Client: My target is a PAS domain-containing protein from Paracoccaceae: MGKYGNADDVIDLIAASLVPGRPDVTRHLFNAVGARAPDVVWSPNDAELRNPLLRQFAEICSKYHDENGNISANAIRLEDFGGLTDWIMLIDVLDQGQDFRYTFYGPEIADYYGQDMTGQRTSEFGGHISTFFGGLYKAIMRRGETAYSEHEPPQNVFVRVWQRLIIPLVDENDSVIRFIALNVPENELRTGLEFMVDPVMVLTDSRKIVYTNRAAMVLFSMTRPPRGAQFEEVTDIGFETELSLTEMLSQHRVDDTVQLVVRGAMVERLVMTVSAAQHRNAAFYVVVLRIIGS

The starting minibinder has 78 residues: MSEEFKEILKNLPKEDKEEQMEETGEDISRLVNELKEILKNDEISEDDDEEIKEKIVSIVEVLEMQLRAWNILKRFFG

Computed backbone of the complex, before any changes:
Amino acid sequence: MGKYGNADDVIDLIAASLVPGRPDVTRHLFNAVGARAPDVVWSPNDAELRNPLLRQFAEICSKYHDENGNISANAIRLEDFGGLTDWIMLIDVLDQGQDFRYTFYGPEIADYYGQDMTGQRTSEFGGHISTFFGGLYKAIMRRGETAYSEHEPPQNVFVRVWQRLIIPLVDENDSVIRFIALNVPENELRTGLEFMVDPVMVLTDSRKIVYTNRAAMVLFSMTRPPRGAQFEEVTDIGFETELSLTEMLSQHRVDDTVQLVVRGAMVERLVMTVSAAQHRNAAFYVVVLRIIGS
Amino acid sequence: MSEEFKEILKNLPKEDKEEQMEETGEDISRLVNELKEILKNDEISEDDDEEIKEKIVSIVEVLEMQLRAWNILKRFFG
């Protein structure tokens, strides 16, 4: 049983149920752990691809179709995708579908997860989502068709729903050897936060940063959003009270006058407001900072 | 690796396991019937041979996947 492992049994059951479009195995497994099972649509039409980035991605990919409607893995050039490349994943099939490896992991996706997964195998991840995608990739190999999925991320990722369009890529024998996927978030809250004048950051319950808007990046002189960094490591905030950040977060909606020590700059006084939100047993903290006139 | 999923699968209620076995069996039967219909078709010309062979191979590959799922489910009944 060495190369088939017990993890392969779950993946194989998921894959077998996804090929004919029976979601019952996946639904049962996810419900038992208190998570929502991903949705899957085979060969989606334009109406099912509600996000225009997905349609743009599909249109670019369609230019690579051969006479059989397949796309050669060697034909794909990431340069053709422009800014969509930030949301693209390339996945190699290993050991005839017994495992999979991410060989490109879009930087925007990496920022959301706090880690660049390039080079990692799906078998190296823990959790329900990676197990599901192991099954879905295997099912795509057998159907040879494009799949669209929607899934809720792990608790520590600030995305309501990931939308993933997965297109199989073939070798000279029309065997699926790779996937190209576009993985984009559906998160209207994040869009609203990005345009706020006030600096905003979103933290996990362990104070890891999962979102930073432009105003906050300017305030803390960040050239790019931090990847899962601790709030205290990338911000130099002193509080005028003796309360720690942990204590302030535990009080919820803290509206205190605080002192911010910006690296090498003049001290600015800020008011920090903290609001908590729950998402599948995980707390996210929305931190809003406002500069107070002296 | 989801150890929680493995444990959940092992502890599936017997009724749910039986349902999954029944659905898998129905998929197997459907695929066998598709093969039978291909082989019974008197209108198959020699020019269709490669297309038909590819179709048969595809059905057999899905059958193998369903048979593997059947064996996995059967193991968990014990």

Where do they meet?

Consultant: The site is mostly helical. Binder helix 1 covers a hydrophobic patch around target Val10 and Leu29, helix 2 passes target Arg22, and helix 3 runs from target Arg142 and Val19 to Leu13 and Asp9. All structures and binding effects here are computed predictions, not experimental measurements.

Client: What does Asp16His do?

Consultant: It ranks about the same, so the parent sequence, our running best, is unchanged. In helix 2, aspartate only grazes target His28. Histidine rests against it, with no evident benefit.

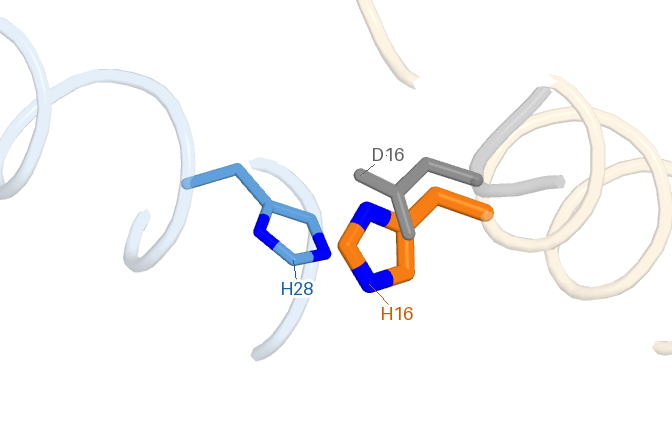
Asp16His beside target His28, with the old side chain gray, the new one orange and target residues blue. Only one of the repeated predictions is pictured each time, with dashes for its possible hydrogen bonds; the description keeps to bonds found in a majority of the models.

Client: And Met65Phe?

Consultant: That design ranks far worse and is dropped. Methionine in helix 3 nestles among target Ala15, Val19 and Arg142, whereas with phenylalanine the binder cannot be placed reliably. A rigid ring may not fit where a flexible chain does.

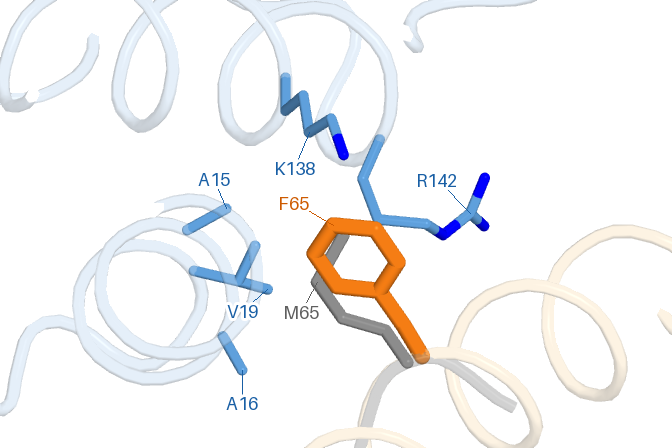
Met65Phe with target Ala15, Val19 and Arg142.

Client: How about Phe5Gln?

Consultant: It ranks better and becomes the parent sequence. The helix 1 phenylalanine touches target Val10, Leu29, Phe30, Val33, His128 and Thr131. Glutamine keeps Val10, Leu29 and Thr131, and hydrogen-bonds to target Thr131 and the Gly127 backbone. A slimmer, polar side chain may suit this edge of the patch, though contacts also shift elsewhere, with binder Gln20 gaining a hydrogen bond to target His28.

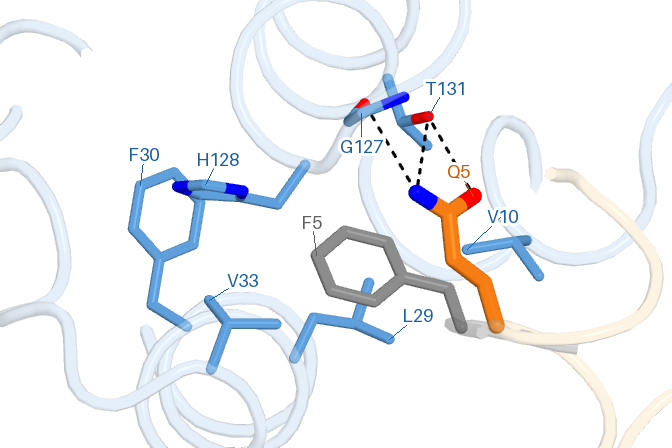
Phe5Gln among target Val10, Leu29, Gly127 and Thr131.

Client: What happens with Gln20Leu?

Consultant: The design ranks better, and the mutation is carried forward. This helix 2 position trades its hydrogen bond to target His28 for packing against both His28 and Asp24. Covering that surface seems worth more than the polar link.

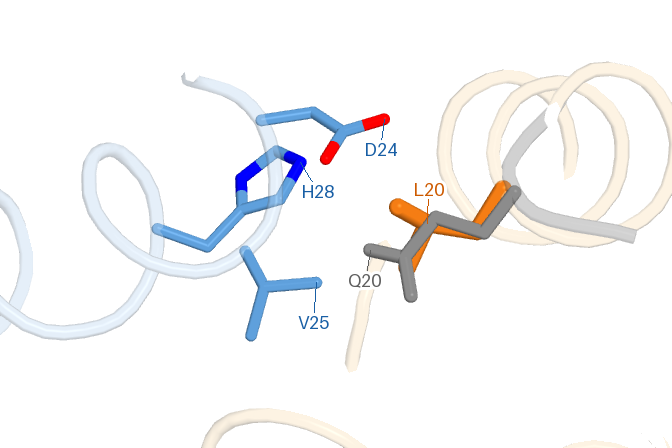
Gln20Leu with target Asp24, Val25 and His28.

Client: And Met65Gln?

Consultant: It ranks far worse, so methionine stays. Its fit against target Ala15, Val19 and Arg142 gives way to a complex with no dependable arrangement. Glutamine is similar in size but polar, which suggests that this spot needs hydrophobic character as well as the shape that phenylalanine lacks.

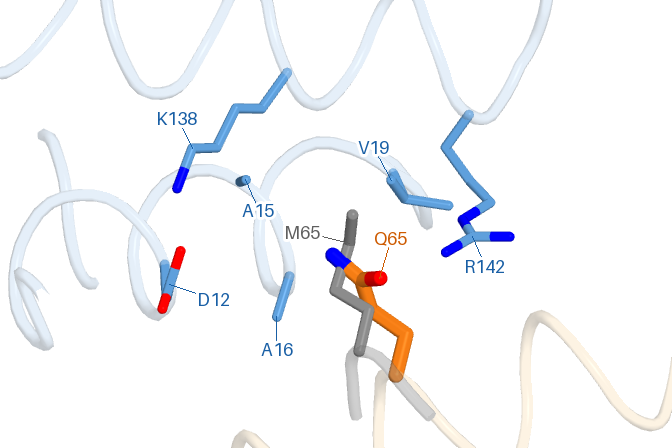
Met65Gln near target Ala15, Ala16, Val19 and Arg142.

Client: What about Leu12Gly?

Consultant: This ranks far worse than the parent sequence and is set aside. Leucine, in the loop after helix 1, leans on target His28, while the glycine design has no convincing placement. Losing the side chain probably removes that support and loosens the loop.

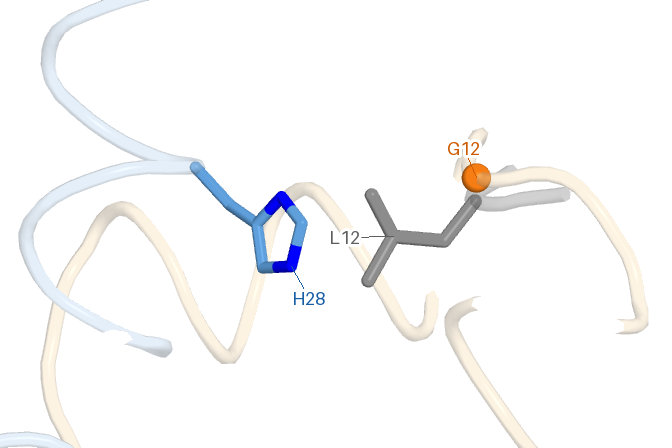
Leu12Gly, overlaid on the parent sequence's pose, beside target His28.

Client: How does Leu20Arg fare?

Consultant: It ranks far worse, and leucine remains. Arginine forms a salt bridge with target Asp24 but gives up leucine's contact with His28. Binder Gln5 also loses contacts with target Leu29, Gly127 and Thr131. The new charge pair apparently cannot repay those losses.

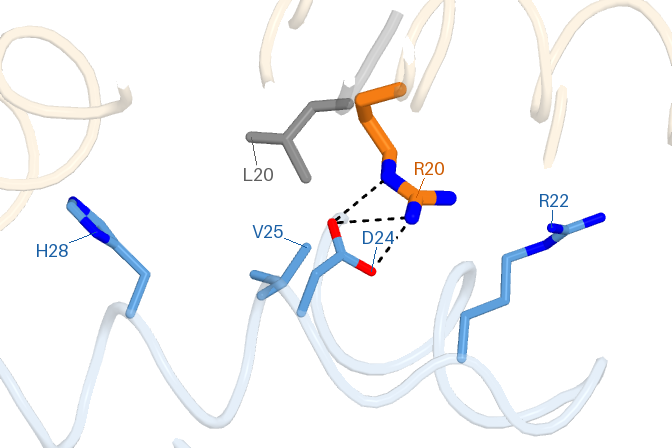
Leu20Arg with target Arg22, Asp24, Val25 and His28.

Client: And Leu12Met?

Consultant: The ranking is essentially level, so the parent sequence keeps leucine. Either side chain lies against target His28. Set beside glycine, this suggests that the loop needs some hydrophobic bulk, with latitude in its shape.

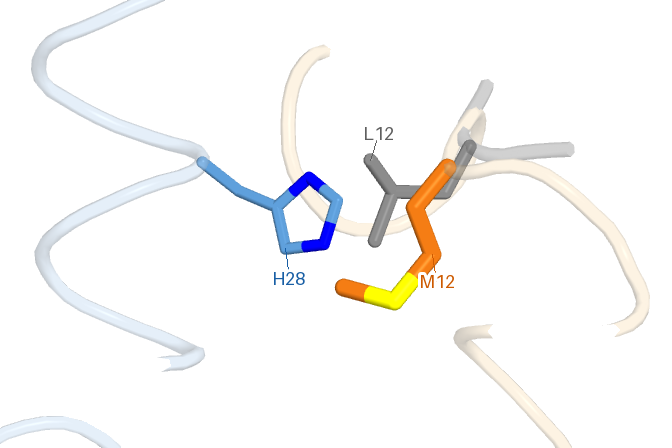
Leu12Met next to target His28.

Client: What does Arg68Lys change?

Consultant: Its rank is comparable, and arginine stays. From helix 3, arginine forms salt bridges with target Asp9 and Asp12. Lysine retains the bridge and packing with Asp12 alone, so a positive charge there may be enough.

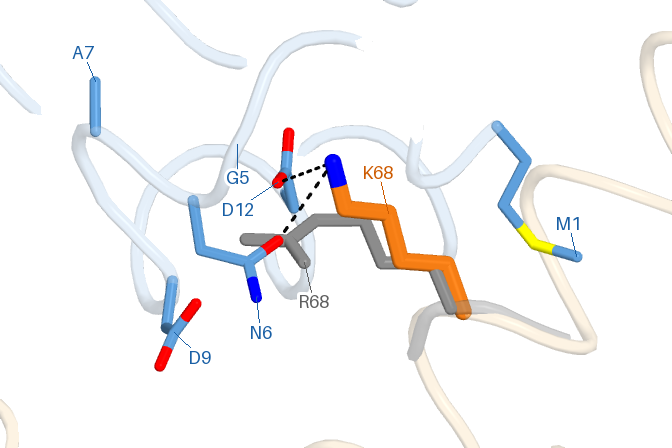
Arg68Lys with target Asp9, Asp12 and nearby residues.

Client: How about Val62Asp?

Consultant: This design ranks better and takes over as the parent sequence. Valine in helix 3 touches target Val19, whereas aspartate makes a salt bridge with target Arg142. Binder Ser58 also gains hydrogen bonds to that arginine, so engaging it plausibly explains the gain. Meanwhile binder Gln5 loses its hydrogen bonds, which suggests they are not essential.

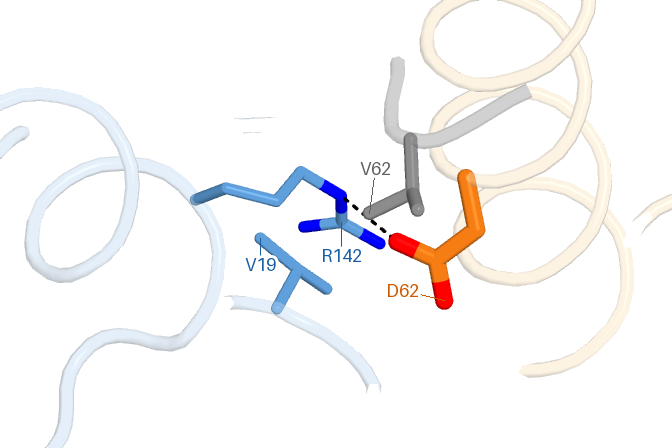
Val62Asp with target Val19 and Arg142.

Client: And Arg30Lys?

Consultant: It ranks much the same and is not adopted. The helix 2 arginine only brushes target Pro20, and lysine makes no lasting contact, so the position seems peripheral.

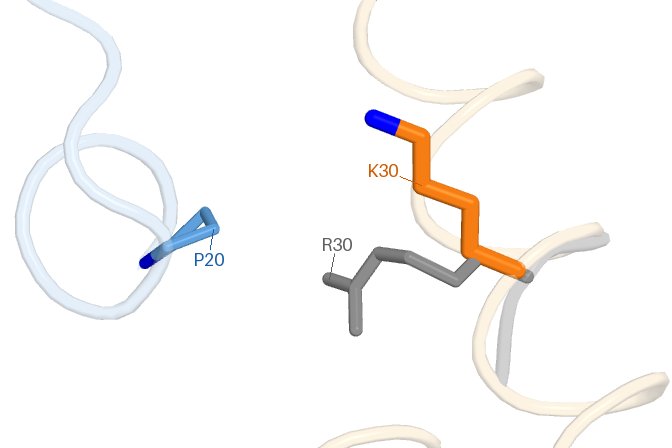
Arg30Lys near target Pro20.

Client: What comes of Ile8Lys?

Consultant: The design ranks far worse, so isoleucine is kept. In helix 1 it sits against target Leu29 and Ala32. Lysine finds no stable partner, the binder shifts, and its Gln5 and Leu9 lose contacts too. A charged group is probably unwelcome on this nonpolar patch.

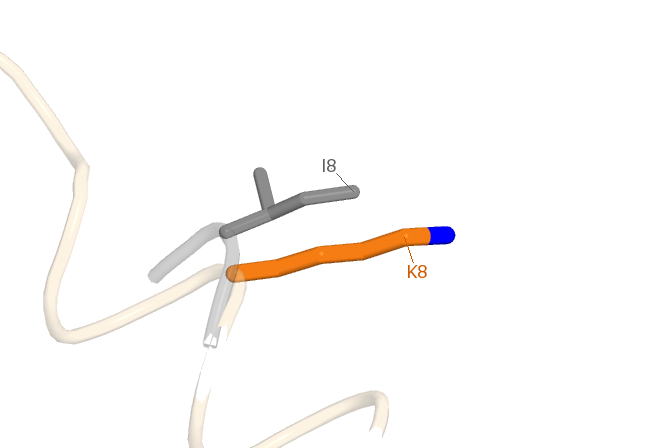
Ile8Lys, with the old binder overlaid on the new pose and no target residue near enough to draw.

Client: And Glu23Lys?

Consultant: There is no real change in rank, and glutamate stays. Both side chains reach from helix 2 to lie along target Arg22. Since reversing the charge is tolerated, that contact probably depends little on charge.

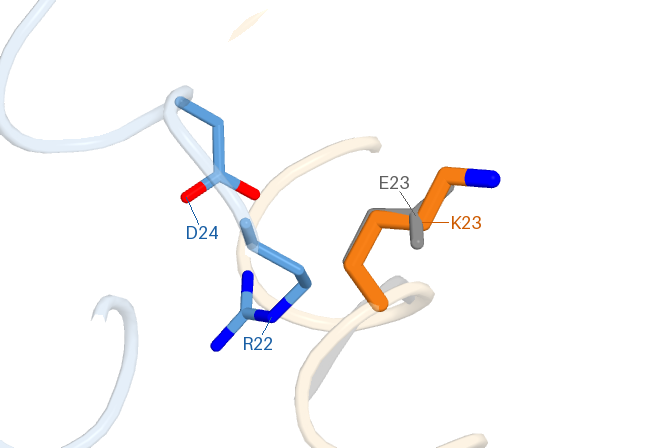
Glu23Lys beside target Arg22 and Asp24.

Client: What about Gln66Tyr?

Consultant: It ranks far worse and is discarded. Glutamine in helix 3 hydrogen-bonds to target Arg22 and the Ala16 backbone. Tyrosine replaces those bonds with packing against target Ala16 and Pro20, while binder Met65 loses touch with target Ala15. The ring likely sacrifices well-placed polar contacts and disturbs its neighbor.

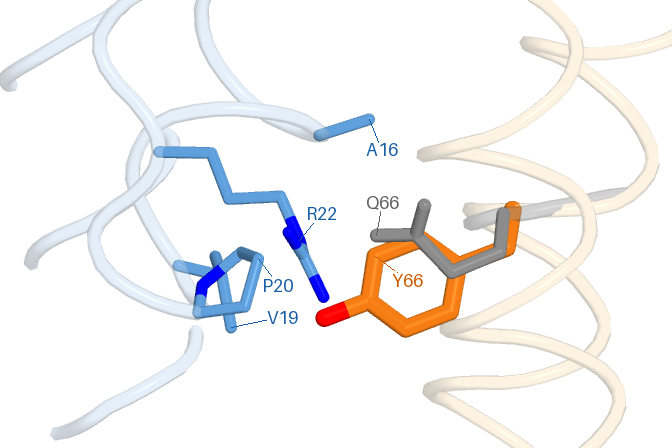
Gln66Tyr with target Ala16, Val19, Pro20 and Arg22.

Client: Which design comes out on top?

Consultant: The one carrying Phe5Gln, Gln20Leu and Val62Asp: MSEEQKEILKNLPKEDKEELMEETGEDISRLVNELKEILKNDEISEDDDEEIKEKIVSIVEDLEMQLRAWNILKRFFG

It ranks far better than the start, and its interface is predicted with confidence.

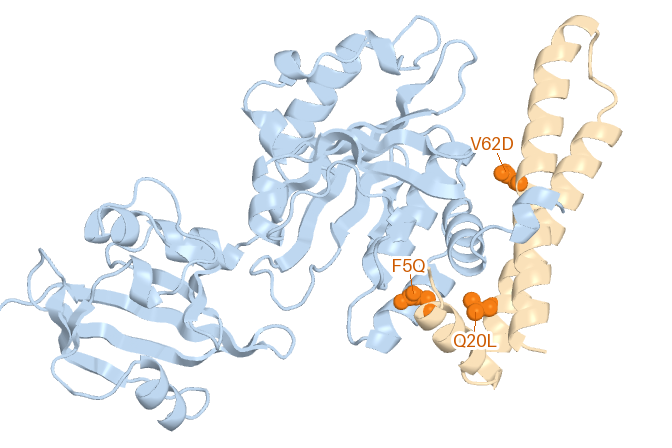
The final complex, with the target pale blue, the binder pale orange and side chains that differ from the start as orange spheres.

Client: So what does this target want from a binder?

Consultant: The predictions favor hydrophobic side chains at several anchors: binder Ile8 against target Leu29 and Ala32, leucine or methionine at 12 and leucine at 20 against target His28, and flexible Met65 against target Ala15 and Val19.

Around these, they favor glutamine over phenylalanine at binder position 5, glutamine at 66 to bond with target Ala16 and Arg22, and aspartate at 62 facing target Arg142. Arginine or lysine at 68 serves target Asp12, while binder positions 16, 23 and 30 tolerate the mutations tried.

For predicted binding, avoid a positive charge at 8 or 20, glycine at 12, an aromatic ring at 65 or 66, and polar glutamine at 65.